# A helical minibinder on the sheet face of a bacterial cupin

The binder covers a largely hydrophobic face of β-strands on a bacterial cupin, together with the loops that border it. It is a helical protein of 85 residues, and its first three helices supply most of the contact.

Target sequence: MNSIKNISELKDKSEKKSFNKPEEVREFPKGRLELINVGGVAIGRVTFQPGWKWSTSLQPIAKTKSCEAPHFQYHVAGVLMVKMDDGTEYECHPGDISLLPSGHDAWVVGDEPVVVVDFQGMYNYAKASN

Starting binder sequence: SELFRMALPSFAAAAERYEREGQNPAVRRAQRQLFESDQFARLFELVSRRVERLVRRNPDDPELRRFLRAMRKLRRQREEMLREQ

The two are predicted to dock like this:
Amino acid sequence: MNSIKNISELKDKSEKKSFNKPEEVREFPKGRLELINVGGVAIGRVTFQPGWKWSTSLQPIAKTKSCEAPHFQYHVAGVLMVKMDDGTEYECHPGDISLLPSGHDAWVVGDEPVVVVDFQGMYNYAKASN
Amino acid sequence: SELFRMALPSFAAAAERYEREGQNPAVRRAQRQLFESDQFARLFELVSRRVERLVRRNPDDPELRRFLRAMRKLRRQREEMLREQ
Repeated sequence: MNSIKNISELKDKSEKKSFNKPEEVREFPKGRLELINVGGVAIGRVTFQPGWKWSTSLQPIAKTKSCEAPHFQYHVAGVLMVKMDDGTEYECHPGDISLLPSGHDAWVVGDEPVVVVDFQGMYNYAKASN
Repeated sequence: SELFRMALPSFAAAAERYEREGQNPAVRRAQRQLFESDQFARLFELVSRRVERLVRRNPDDPELRRFLRAMRKLRRQREEMLREQ
């Protein structure tokens, strides 16, 4: 892992960005999405508070039956339950990596906030579909 | 950086899951949606370039070689899947 910190060799072609200085923030009930753009790629860190559920918080905004955004996520904190449209359920814990197709609901389990980093892009996440 | 420390194991896990569970329709659908994403293609290339450079600088690091093999596996999986359609 220490050799991975040799980022300076790529500095000419890459950008140094931090979620502590996001380029865009989207707030929604019980949740917050922070977006950065690295090399033309929009990467998101999302925080969901206890009680957050996609079908109560974001469905009124997205106006779809379930979340249509596929996700490729690294789970940083908290426990997230995911229920796919076919009924399959996944419980995701810190350190887990999830690859989810479109068509799911999700909610925070317990009293700790969920933090995930999404690599597939949340550019349209939590936006009204007009 | 912290971002790449999360990204490298995530890419390795994706290759491993498809290899292990690629006959499962939900896994295949998730993988196809990932592989068809322009954002994934761009991120994949950024991460691949970093891993290749790090391996050249640290040729005996087994963890970096594991990530390089995973990235190459993911590239083959993507090429095969996109060719089928």

All structures and changes in binding described here are predicted, and none has been measured. Each design alters the best design so far and is compared with it, and every change is made in the binder.

## The sheet and the Pro101–Ser102 loop

The paired changes Ser10→Trp and Gln39→Tyr are expected to lower affinity for the target sharply. In the starting binder, Ser10 of helix 1 lies against the target's Phe72, Ile97 and Phe119. Gln39 of helix 3 rests on the target's Val41, Ala42 and Gln120, and hydrogen-bonds to the backbone of Ala42 and Phe119. The variant has no reliable modelled pose. Either aromatic ring might crowd its site, and tyrosine may be unable to reproduce the amide's bonds, but the two effects cannot be separated.

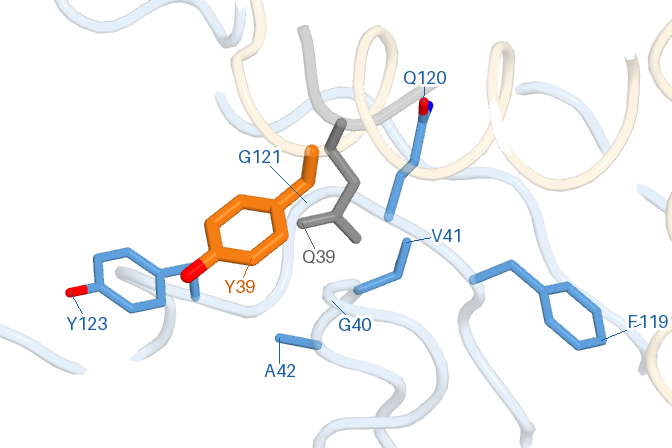
The Gln39→Tyr site near target Val41, Ala42, Phe119 and Gln120, with the old side chain in gray, the new one in orange and the target's residues in blue. Each close-up shows one of several predicted models, with close polar atoms joined by dashes; the text counts only contacts that most of the models share.

The modelled interface after Gln33→Leu is plausibly much less stable. Gln33, in helix 2, lies against the target's Pro70 and Pro101 and hydrogen-bonds to both the backbone and side chain of Ser102, while its own backbone bonds to target Gln120. With leucine, the binder cannot be placed with confidence. A hydrocarbon side chain offers no hydrogen bonds, so the loss probably reflects the need for a polar partner at Ser102.

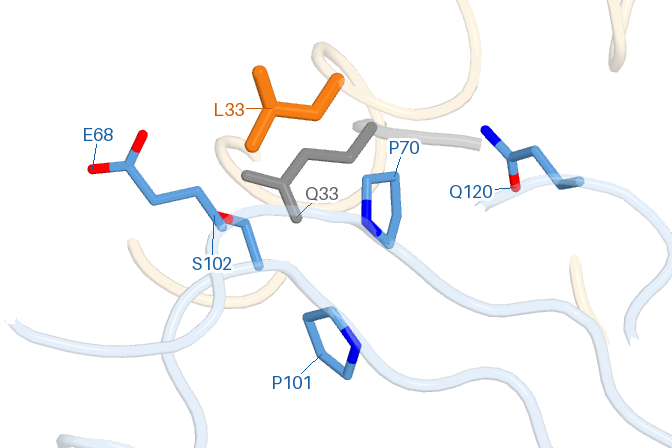
Gln33→Leu beside target Pro70, Pro101, Ser102 and Gln120.

Following Ala13→Ser, the binder is predicted to hold the target about as tightly as before. Both residues touch the target's Ile97 from helix 1. Serine is only a little larger than alanine, and its hydroxyl appears to bring neither benefit nor cost. Ala13 is retained.

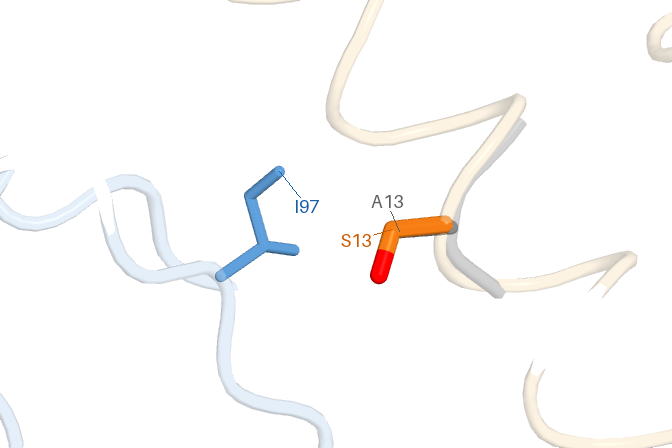
Ala13→Ser next to target Ile97.

Against the best design so far, the Arg29→Glu variant loses heavily on predicted affinity. Arg29, one turn before Gln33 in helix 2, leans on the target's Pro101 and hydrogen-bonds to the backbone and side chain of Ser102. No dependable pose emerges with glutamate, which is shorter, opposite in charge and unable to donate a hydrogen bond. This loop seems to call for a long donor side chain.

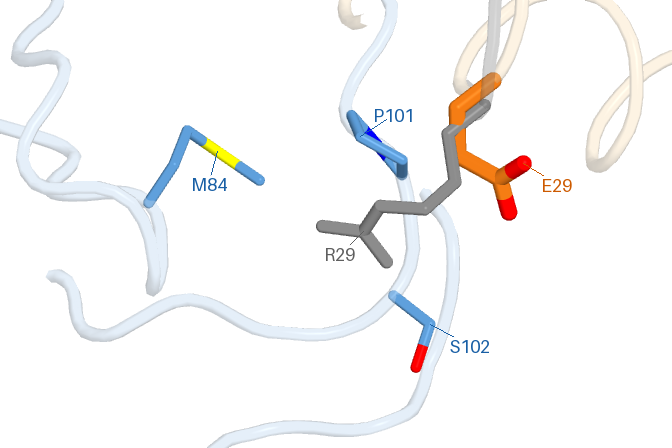
Arg29→Glu near target Met84, Pro101 and Ser102.

With Leu43→Thr, interaction with the target is predicted to be strongly disfavoured. Leu43 extends from helix 3 to the target's Val41 and Phe119, and the binder's position becomes uncertain once it is replaced. Threonine is shorter, partly polar and less suited to a helix, so it probably leaves this hydrophobic patch poorly covered. The starting binder remains the best design so far.

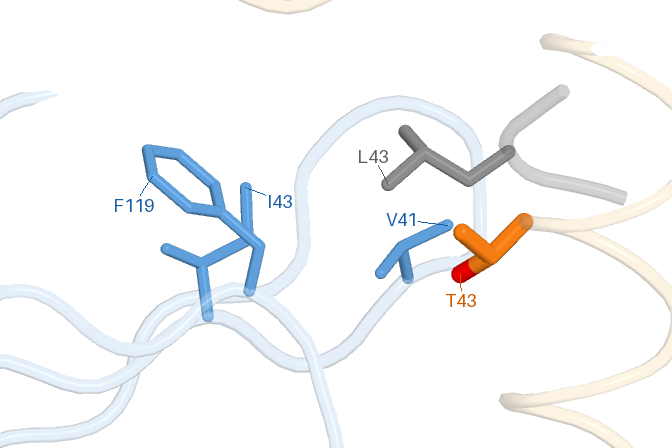
Leu43→Thr facing target Val41, Ile43 and Phe119.

## From Leu99 to the target's amino terminus

Arg17→Phe is expected to leave affinity for the target essentially intact. Arg17, in helix 1, hydrogen-bonds to the backbone of the target's Leu99. Phenylalanine instead makes nonpolar contact with that residue, while binder Ala13 loses its contact with target Ile97. The gains and losses appear to balance, and the change is not kept.

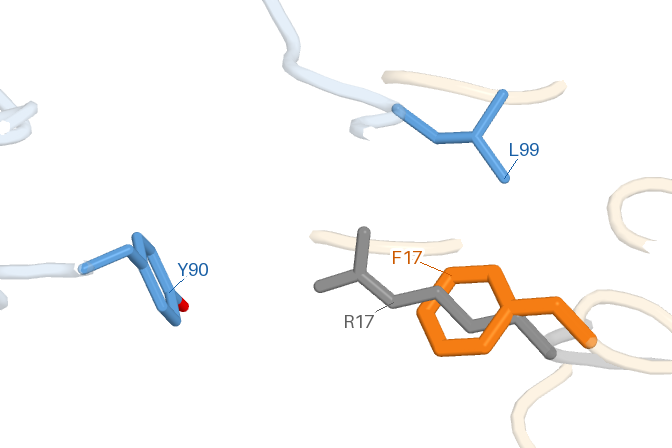
Arg17→Phe near target Tyr90 and Leu99.

The modelled interface after Pro9→Glu is plausibly more stable. Pro9 only grazes the target's Ile97, and glutamate only grazes Ile97 and Tyr74, so the contacts explain little. The cause may lie within helix 1: proline has no backbone amide hydrogen and disturbs helical bonding, whereas glutamate fits a helix well. A more regular helix could present its neighbouring side chains better. Glu9 is carried forward.

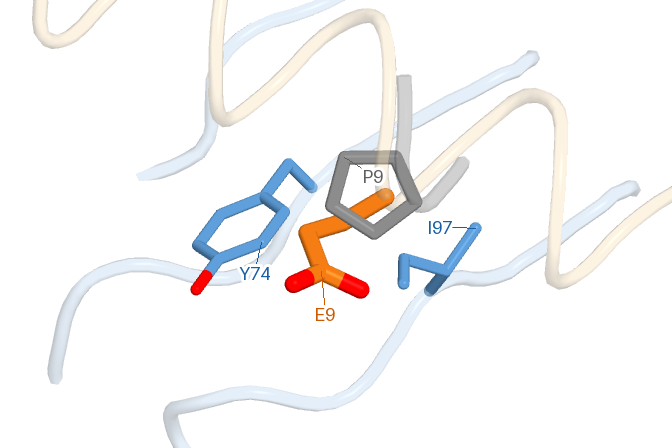
Pro9→Glu beside target Tyr74 and Ile97.

Following Leu46→Arg, predicted binding is about as tight as in the best design so far. Either side chain reaches from helix 3 to the target's Gly39, and in the variant binder Gln39 also picks up contact with target Ala42. The aliphatic stem of arginine can presumably stand in for leucine at this loop, with its charge left toward solvent. Leu46 stays.

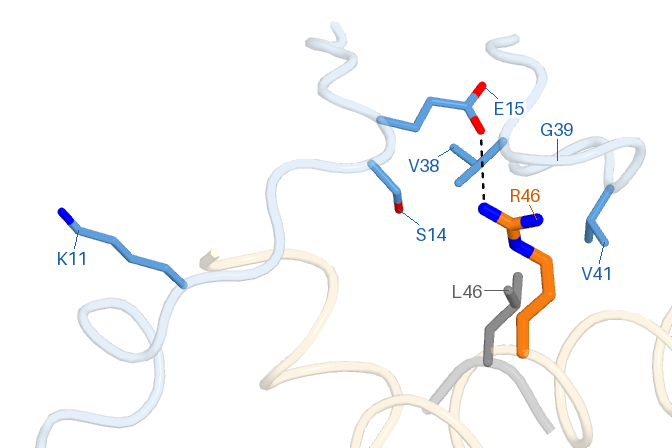
Leu46→Arg near target Val38, Gly39 and Val41.

Compared with the best design so far, the Ala26→Gln variant wins on predicted affinity. Ala26, in helix 2, has no consistent contact with the target, whereas glutamine reaches far enough to hydrogen-bond to the target's Asp86. An amide is a good donor to a carboxylate, and the new bond probably accounts for the gain by extending the interface. Gln26 is carried forward alongside Glu9.

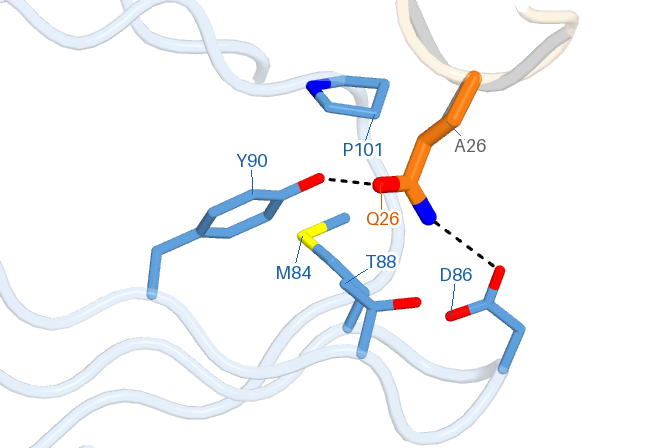
Ala26→Gln near target Asp86, Thr88 and Tyr90.

With Asp61→Asn, interaction with the target is predicted to be largely unaffected. This binder loop residue bonds to the target's Ser3 in the starting model, but has no steady partner in the best design so far. Asparagine merely brushes the target's Ile4 and Lys5, and binder Gln39 loses contact with target Gln120. The charge here seems to matter little, and Asp61 is retained.

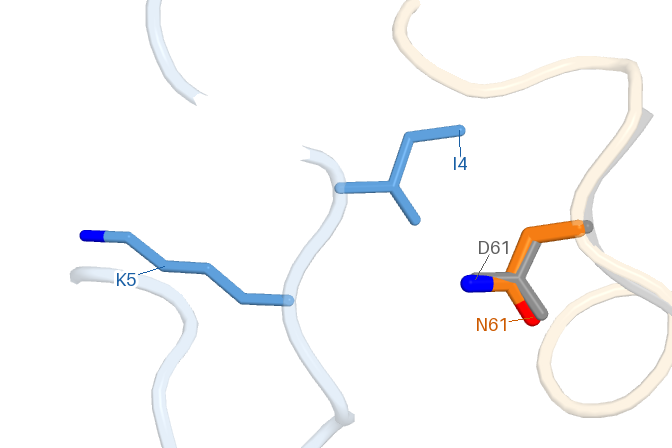
Asp61→Asn near target Ile4 and Lys5, with the earlier binder laid onto the new pose.

## Around Phe72 and Tyr74

Leu34→Met is expected to lower affinity for the target substantially. Leu34, in helix 2, sits against the target's Phe72, Leu99 and Gln120, and methionine touches the very same residues. The contacts therefore do not explain the loss. One possibility is that compact, branched leucine fits the space more closely than a flexible, unbranched chain.

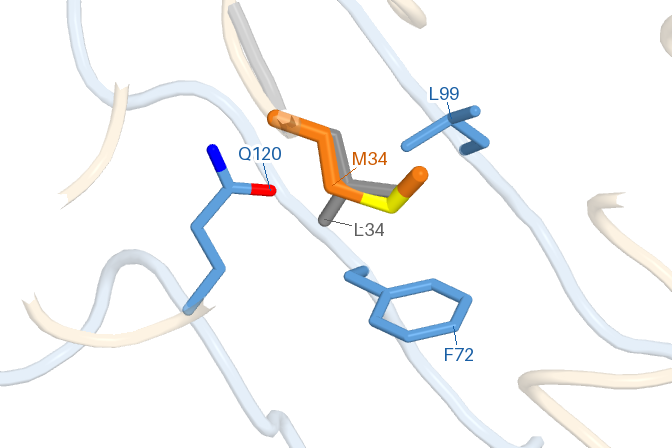
Leu34→Met among target Phe72, Leu99 and Gln120.

The modelled interface after Leu34→Lys is plausibly far less stable. Here no trustworthy pose is found to compare with leucine's fit against target Phe72, Leu99 and Gln120. Lysine is also long and unbranched, and would add a charge to mostly nonpolar surroundings. Since uncharged methionine also fares badly, the site appears to select for shape as well as hydrophobicity. Leu34 is kept.

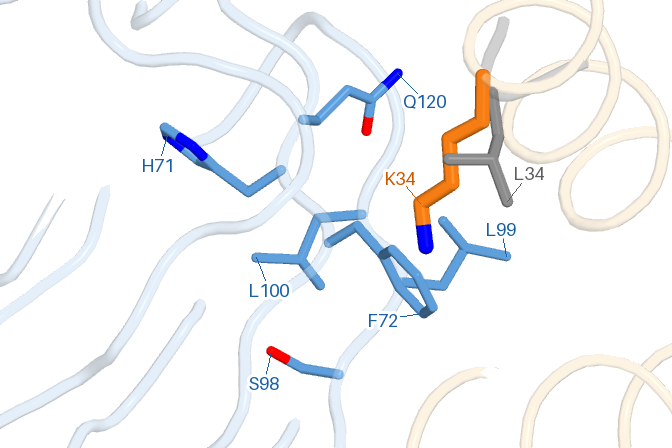
Leu34→Lys near target Phe72, Leu99 and Gln120, with the variant laid onto the earlier design's pose.

Following Tyr18→Phe and Gln39→Asn together, the binder is predicted to hold the target more tightly. Tyr18, in helix 1, has no lasting target contact, while phenylalanine, lacking the hydroxyl, settles against the target's Leu99. The shorter Asn39 keeps glutamine's contacts with target Val41 and Gln120 and its bond to the Ala42 backbone. It adds close contact with Ala42 but gives up the bond to the Phe119 backbone. Elsewhere, binder Phe40 comes to touch target Phe72, and binder Leu34 parts from Leu99. Better nonpolar coverage may outweigh the lost bond, although neither change can be credited alone. Both are carried forward.

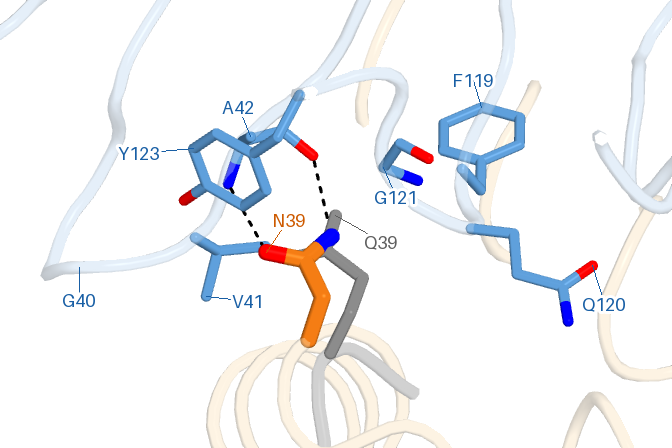
The Gln39→Asn site near target Val41, Ala42, Phe119 and Gln120.

Against the best design so far, the Met6→Leu variant loses on predicted affinity. Met6 stretches from helix 1 across the target's Tyr74, Val76 and Val117, but leucine reaches only Tyr74. Binder Leu46 also loses contact with target Val41. In contrast to position 34, this site seems to reward the length of methionine, which is retained.

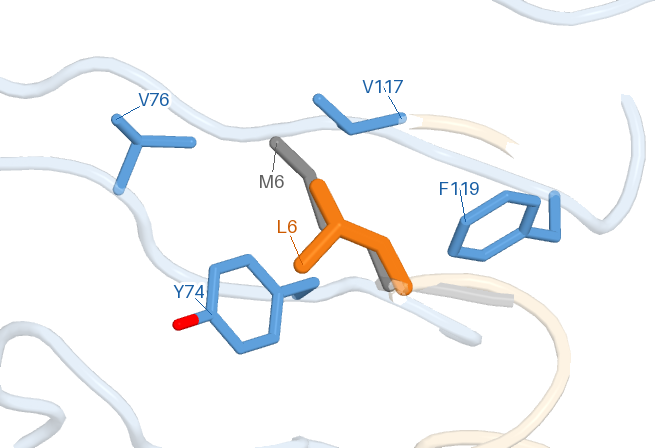
Met6→Leu facing target Tyr74, Val76 and Val117.

With Ala14→Arg, interaction with the target is predicted to be heavily disfavoured. Ala14 sets its methyl group against the target's Phe72, and the arginine variant yields no convincing placement. Helix 1 probably approaches the sheet too closely here to admit a long, charged side chain.

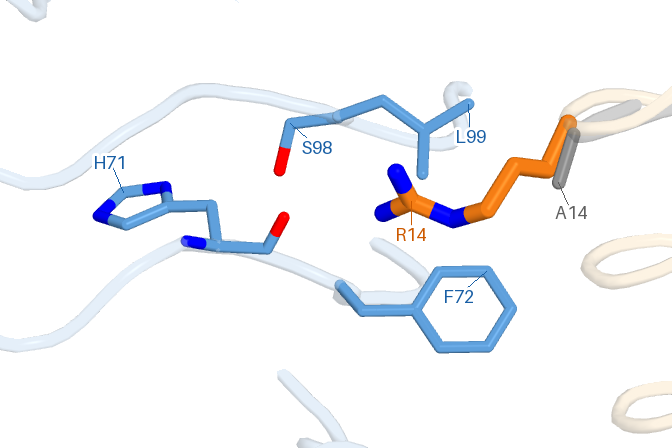
Ala14→Arg near target Phe72 and Leu99, with the variant laid onto the earlier design's pose.

Ser10→Met is expected to leave affinity for the target about where it was. Methionine keeps serine's contacts with the target's Phe72, Ile97 and Phe119 and adds Gln73 and Tyr74, while binder Asn39 gains a bond to the Phe119 backbone. However, binder Leu3 and Ala7 lose contact with target Phe119, and binder Met6 with target Val76. The larger side chain may ease the start of helix 1 off the sheet, cancelling its own gains. Its tolerance also shows that extra size alone need not explain the earlier result with tryptophan. Ser10 stays.

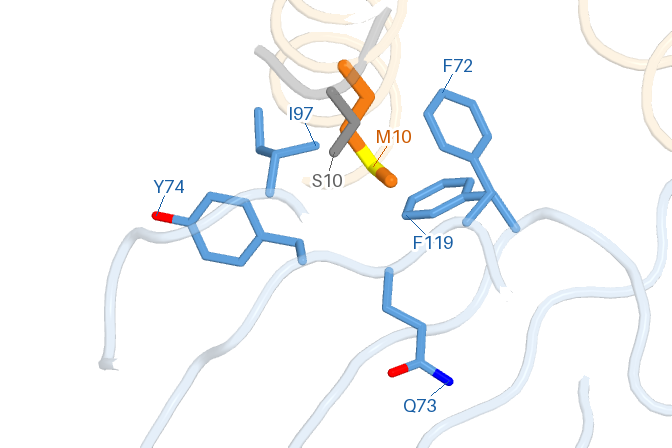
Ser10→Met among target Phe72, Gln73, Tyr74, Ile97 and Phe119.

## The interface as a whole

The best design overall combines Pro9→Glu, Tyr18→Phe, Ala26→Gln and Gln39→Asn. It is predicted to bind far better than the starting binder, and its interface is modelled with confidence.

Final binder sequence: SELFRMALESFAAAAERFEREGQNPQVRRAQRQLFESDNFARLFELVSRRVERLVRRNPDDPELRRFLRAMRKLRRQREEMLREQ

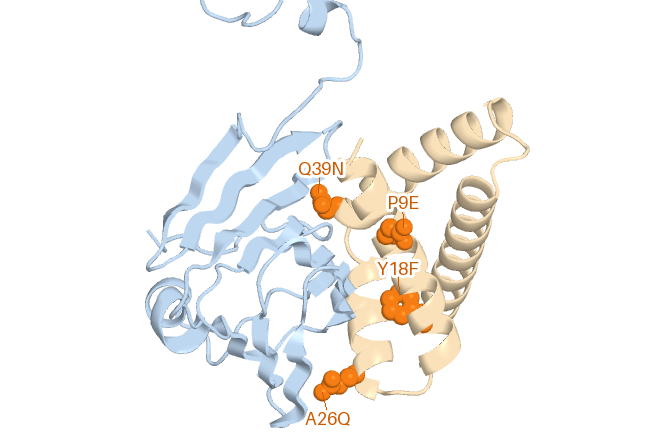
The final complex, with the target in pale blue, the binder in pale orange and the side chains that differ from the start as orange spheres.

On the target's sheet, the predictions favour nonpolar side chains matched to the available space. These are a long methionine at binder position 6 for Tyr74, Val76 and Val117, a small alanine at 14 and a leucine at 34 for Phe72, and a leucine at 43 for Val41 and Phe119. Phenylalanine at 18, against target Leu99, is favoured together with asparagine at 39, which bonds to the target's Ala42 backbone, though these were tested only as a pair.

At the bordering loops, the predictions favour hydrogen-bond donors with enough reach. Binder Arg29 and Gln33 engage the target's Ser102, and Gln26 bonds to target Asp86 and, in the final model, Tyr90. Glutamate is preferred to proline at binder position 9, probably for the sake of the helix. Positions 10, 13, 17, 46 and 61 each accept an alternative with little predicted effect.

The changes to avoid, by these predictions, are those that remove the donors at 29 or 33, shorten the hydrophobic side chains at 6 or 43, put a long charged residue at 14, replace Leu34 with an unbranched chain, or place large aromatic rings at 10 and 39 together.